# Reading a nanobody interface by its side chains

How can a binder's loops cover a surface where greasy side chains lie among polar and charged ones? Burying nonpolar surface is generally favorable, but polar groups stripped of water need new partners. Here the target is a lipocalin-like domain-containing protein from Pseudomonadota, and the binder is a nanobody. All structures and outcomes are computed; nothing here is measured.

Target: MTLVGAWLVDETDELALARLGNVLLEFDESGGLRYTIREHDKRQIINLRYRVEGSTIVTDQPSAPQVERTQFSFAEDGVLTLAFGGIPYRFVRAPGS

Starting nanobody: QVQLQESGGGLVQAGGSLRLSCAASGRSLRFYSVGWFRQAPGKEREFVATISGRDGKTYYTDSVKGRFTISRDNAKNTVYLQMNSLKPDDTAVYYCAARLNPFSTRAGQESFDYWGQGTQVTVSS

A model of the two together, with the target as the first chain:
Amino acid sequence: MTLVGAWLVDETDELALARLGNVLLEFDESGGLRYTIREHDKRQIINLRYRVEGSTIVTDQPSAPQVERTQFSFAEDGVLTLAFGGIPYRFVRAPGS
Amino acid sequence: QVQLQESGGGLVQAGGSLRLSCAASGRSLRFYSVGWFRQAPGKEREFVATISGRDGKTYYTDSVKGRFTISRDNAKNTVYLQMNSLKPDDTAVYYCAARLNPFSTRAGQESFDYWGQGTQVTVSS
């Protein structure tokens, strides 16, 4: 199981949709992470740096360097879980990724 | 690009109240964490309060707990700071700031990407 690739908020996770929105995550092999909130006619994008330490995503934002740690896990069905503020949110791998 | 504009500052007697507003344009603040910071003359800018974009949780610096309340009105794309029981030590320029990054949990000003111009609050004794 690898983070690399693209992930979408799981449509069945109603809490994630309500609190995060229709999110697309894109982890590249070079440590780049693009976070996109897809609204019906707009996109809100932030670019981050990331690395993995065990079950933790370690991120910072290049414009305001500040190291943060986010717990993650993979479920048996391949769903990615990210614990923002200790609350797990579900992501599914995007088609073709 | 989100643009922030503070309003509601002014001169008030100690023990009085003010409500600051932070109106956003360009993008919805719905998913942003929004914070208030303040800077008194000769001091570093300091954290006052935040409201999380993803779960609505609020955090306050100790000196304002019980007196200040941060809130959000998504329909007006505006965040408020209700300031009660004001003290002369609350005198400062108050800044609104916004952060989209959901991976950040810190209240430090360095984690915020968008800033307003500031509004002066003066509390007289």

Numbering runs sequentially along each chain, without an antibody scheme. Each variant makes one replacement in the incumbent, the best binder so far, and is compared with it.

## 1. D55W

Binder D55, in CDR2, only grazes target R19 and I87. Would D55W loosen the predicted grip?

Yes, and the incumbent stays. The variant cannot be placed on the target with confidence, so any cause is uncertain, though tryptophan may be too bulky here.

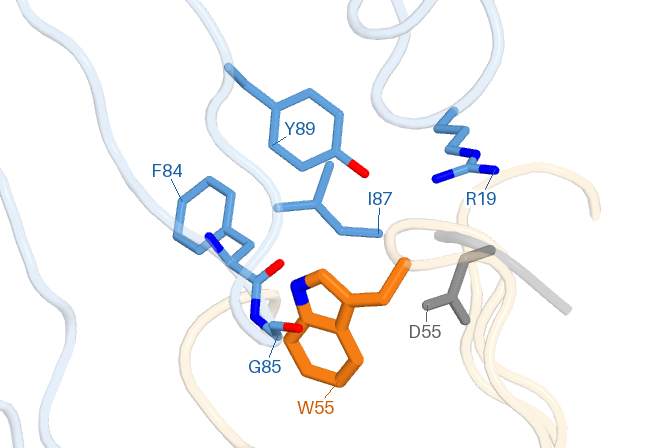
D55W near target R19, I87 and Y89, with the old side chain gray, the new one orange and target residues blue. The close-ups each come from a single predicted structure, whose polar contacts are dashed; a bond that most other predictions lack is treated as absent in the text.

## 2. G53S

Binder G53, in CDR2, brushes target R19. How does G53S alter the predicted interaction?

It is enhanced, and this variant becomes the incumbent. Serine also just brushes R19, while binder F31 gains contact with target E39. The benefit may be indirect, since serine restricts the backbone more than glycine does.

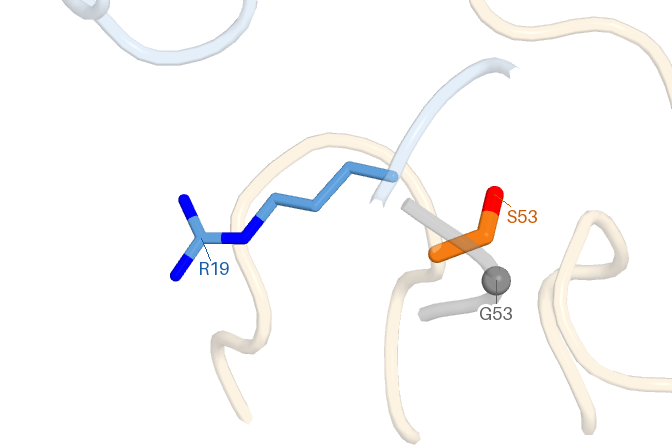
G53S beside target R19.

## 3. Y32Q

Binder Y32, in CDR1, lies against target Q44 and hydrogen-bonds to it. In brief, what does Y32Q do to predicted binding?

It impairs it. Glutamine loses Q44 and only skims target L20 and Y35. Despite new contacts elsewhere, binder F31 loses target R19, L20 and G21, suggesting that tyrosine helps position the loop.

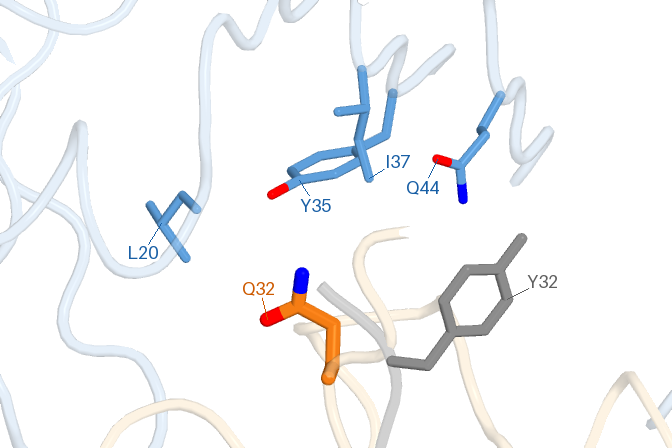
Y32Q among target L20, Y35, I37 and Q44.

## 4. R27P

Binder R27, in CDR1, rests on target Q44, near the similarly charged target K42. Is R27P worth making?

Not for binding: essentially no change is expected, so arginine stays. Proline removes the positive charge and still rests on Q44. That contact may matter more than the charge.

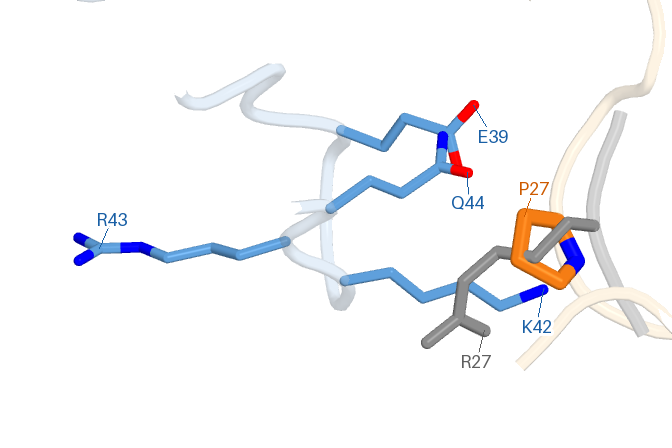
R27P near target K42 and Q44.

## 5. R106S

Binder R106, in CDR3, lies against target Q66 and E68. Is predicted binding lower or higher after R106S?

Neither, and the incumbent stands. Serine forms a hydrogen bond to Q66, which may offset the lost packing.

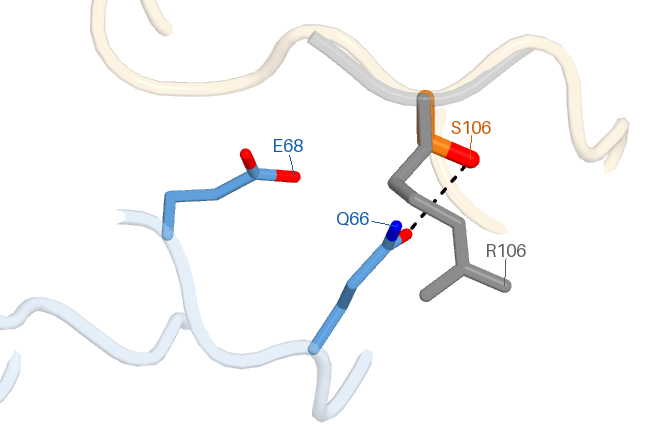
R106S beside target Q66 and E68.

## 6. F31L

Binder F31, in CDR1, touches target R19, L20, G21, I37 and E39. Would the F31L variant lose grip?

Yes, its predicted grip loosens greatly. Leucine keeps L20, G21 and E39 but loses R19 and I37. Although hydrophobic, it is probably too small to span this patch.

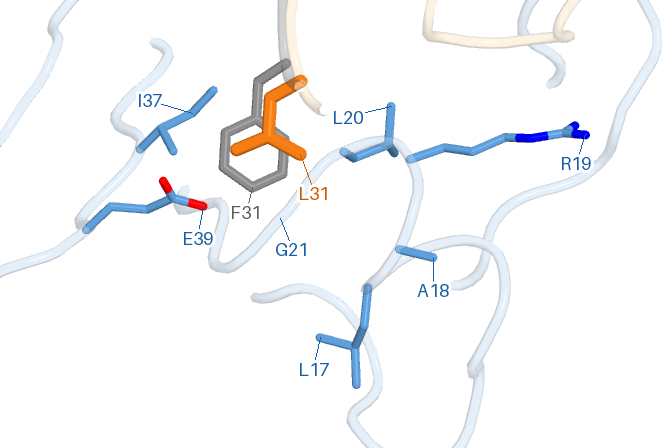
F31L among target R19, L20, G21, I37 and E39.

## 7. R54V

Binder R54, in CDR2, packs against target F84 and makes a backbone hydrogen bond with target Y89. How does R54V change the modelled interaction?

It is enhanced, giving a new incumbent. Valine preserves both contacts, although binder R30 loses a hydrogen bond to the backbone of target A18, and binder F103 loses target Y35. A compact nonpolar group may suit F84 better than a flexible, charged one.

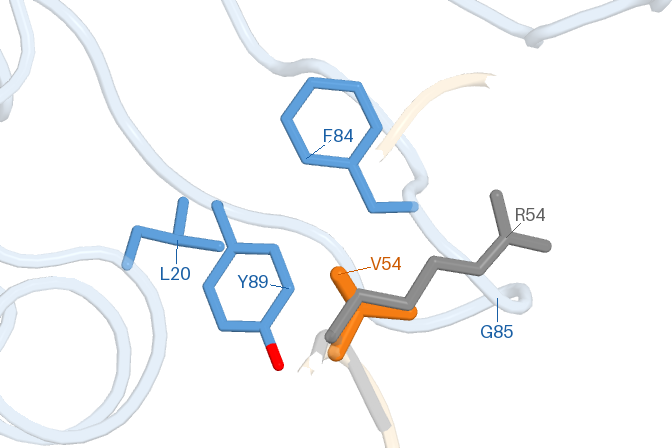
R54V near target F84 and Y89.

## 8. F31I

Binder F31 still covers target R19, L20, G21, I37 and E39. What does F31I mean for predicted binding?

It impairs it severely. Isoleucine holds R19, L20 and I37 but misses G21 and E39. Leucine and isoleucine each cover only part of the patch, which suggests that the broad aromatic ring is what fits.

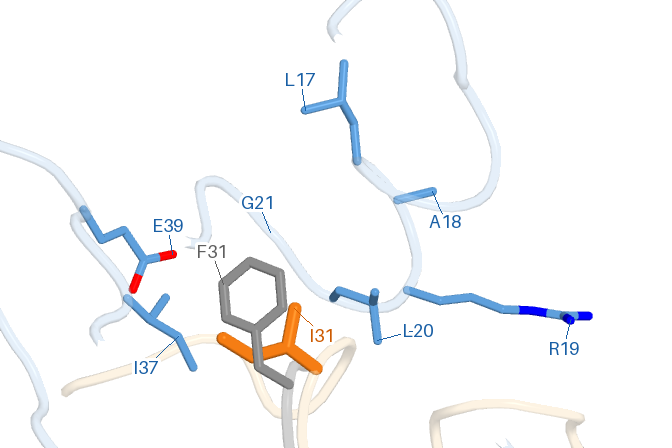
F31I among target R19, L20, G21, I37 and E39.

## 9. P102L

Binder P102, in CDR3, sits against target Y35 and F84. Is P102L worthwhile?

Probably not; binding is predicted to fall sharply. Leucine keeps both contacts, reaches target L20 and V23, and adds a backbone hydrogen bond with Y35. These gains do not explain the drop, but proline's rigidity may be what shapes the loop.

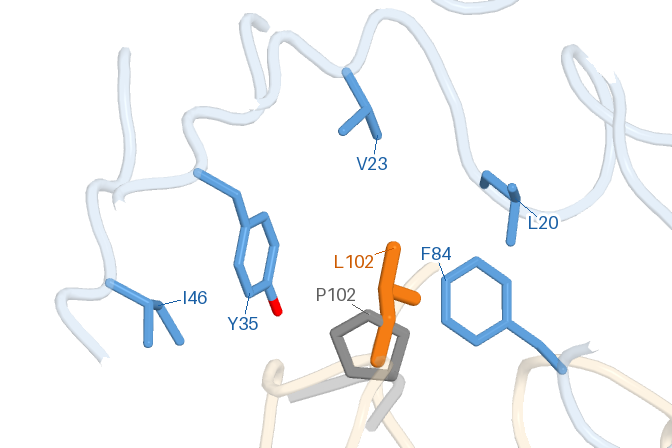
P102L among target L20, V23, Y35 and F84.

## 10. R30E

Binder R30, in CDR1, makes only glancing contact with target A18 and R19. Is predicted binding lower or higher after R30E?

Much lower. Glutamate touches them just as lightly. Binder R27 gains a salt bridge to target E39, but hydrogen bonds vanish between binder Y32 and target Q44, and between binder N101 and target Q61. The charge reversal may unsettle the wider interface.

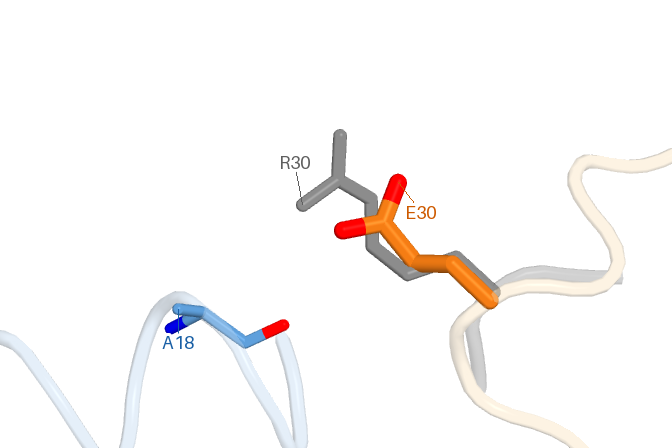
R30E beside target A18.

## 11. F103D

Binder F103, in CDR3, nestles among target L25, L33, L48, T59, T70 and F84. Would F103D cost the binder its grip?

Yes, the predicted loss is large, and no reliable bound arrangement emerges. Aspartate would probably leave this mostly nonpolar pocket underfilled while burying a charge.

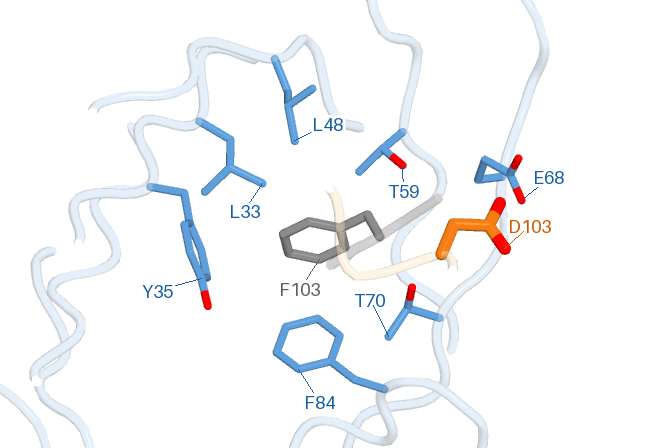
F103D laid onto the earlier design's pose, among target L33, L48, T59, T70 and F84.

## 12. R27T

Binder R27 still leans on target Q44, close to target K42. How does R27T affect the computed interaction?

It is diminished. Threonine hydrogen-bonds to target E39 but gives up Q44. Proline keeps Q44 and is tolerated, so that packing appears to be the more useful contact.

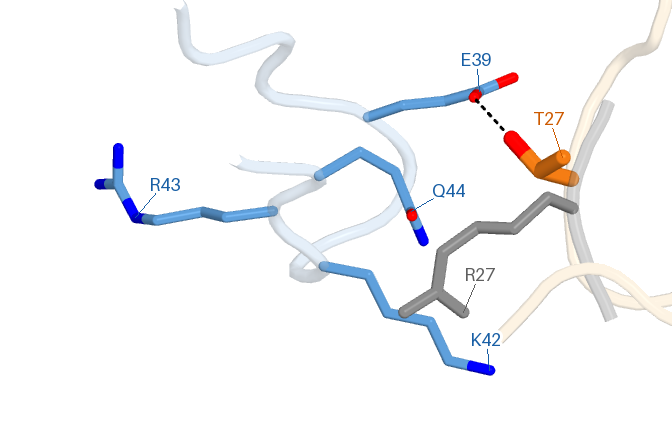
R27T near target E39, K42 and Q44.

## 13. L100K

Binder L100, in CDR3, meets target I37, Q44 and I46. Briefly, how does L100K bear on predicted binding?

It impairs it greatly. Lysine retains only I46, and its charge is probably costly beside the target's isoleucines.

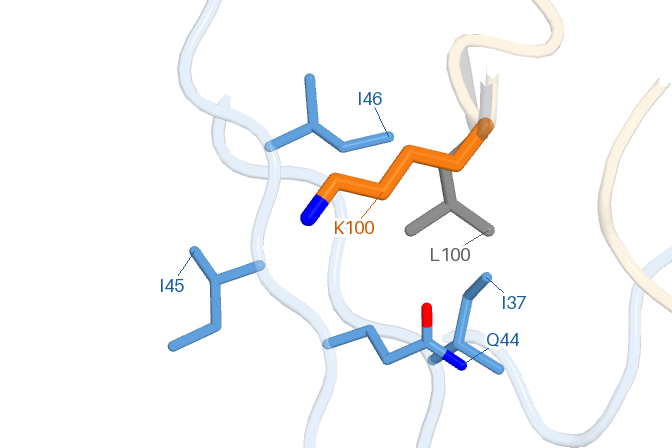
L100K among target I37, Q44 and I46.

## 14. L100N

With binder L100 still against target I37, Q44 and I46, is L100N worth trying?

Not for binding; about the same strength is expected, and leucine stays. Asparagine loses I37 but keeps I46 and hydrogen-bonds to Q44. Unlike lysine, it is neutral and engages Q44, which may explain why it is tolerated.

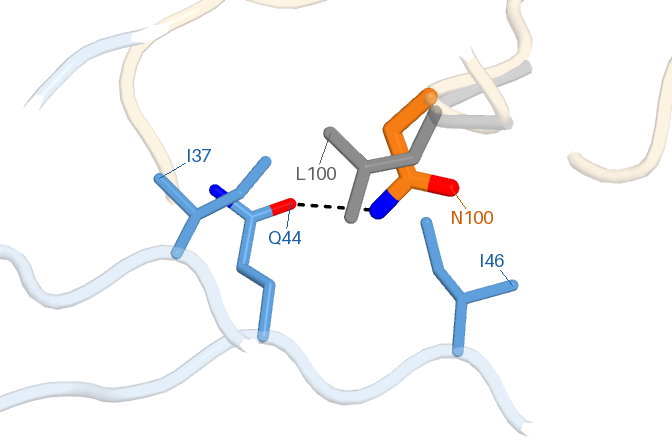
L100N among target I37, Q44 and I46.

## 15. S104R

Binder S104, in CDR3, scarcely reaches target E68. Is predicted binding lower or higher after S104R?

Higher, and this variant becomes the incumbent. Arginine lies along target Q61 and E68 and hydrogen-bonds to the backbone of target A64. Binder S111 gains a hydrogen bond to target Q66, while binder T105 loses one to E68. Arginine's reach and positive charge probably suit this polar, acidic edge.

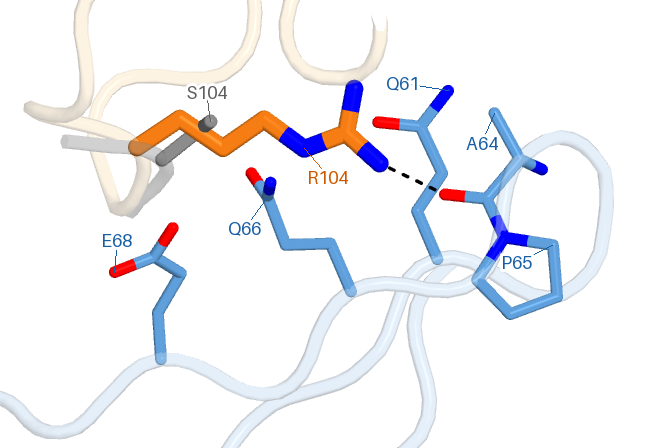
S104R among target Q61, A64, Q66 and E68.

## 16. R106S

Binder R106 now rests on target Q66, hydrogen-bonds to the backbone of target V67 and forms a salt bridge with target E68. Would R106S loosen the grip in this setting?

No, the predicted grip stays about the same, and arginine is kept. Serine only grazes Q66 and E68, while binder R104 loses target Q61 and binder S111 loses Q66. The contacts do not explain why these losses cost so little.

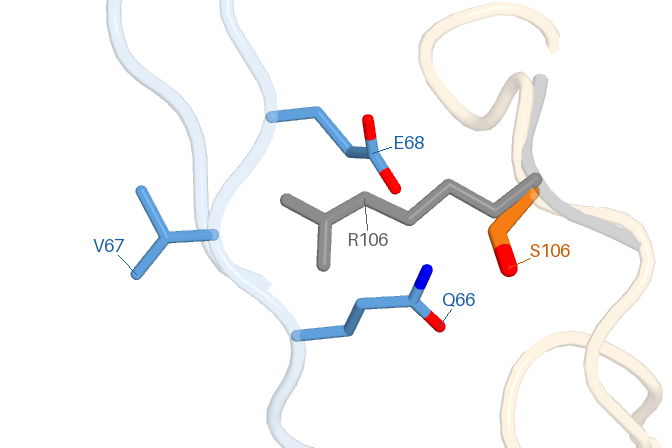
R106S near target Q66, V67 and E68.

## What this target wants

The best design carries G53S/R54V/S104R. It is predicted to bind far better than the starting nanobody, with a confidently modelled interface.

Final nanobody: QVQLQESGGGLVQAGGSLRLSCAASGRSLRFYSVGWFRQAPGKEREFVATISSVDGKTYYTDSVKGRFTISRDNAKNTVYLQMNSLKPDDTAVYYCAARLNPFRTRAGQESFDYWGQGTQVTVSS

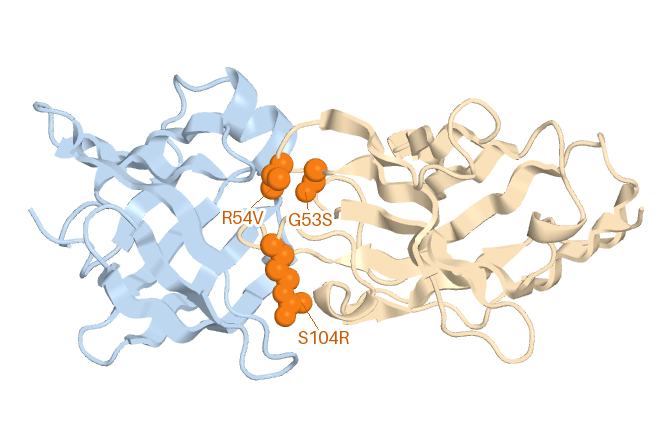
The final complex, with the target pale blue, the binder pale orange and side chains that differ from the start as orange spheres.

The predictions favor two aromatic anchors on the binder: F31 across the target's R19–G21 stretch and I37, and F103 in the pocket around target L33, L48 and F84. They also favor rigid P102 against target Y35 and F84, and Y32 bonded to target Q44. Binder positions 27 and 100 fare best when they keep contact with Q44, and 100 accepts neutral leucine or asparagine.

The predicted gains come from serine at binder position 53, compact valine at 54 beside target F84, and arginine at 104 along the target's polar edge. Position 106 accepts arginine or serine.

The predictions argue against smaller aliphatic side chains at binder position 31, glutamine at 32, leucine at 102, tryptophan at 55, lysine at 100 and acidic replacements at 30 or 103.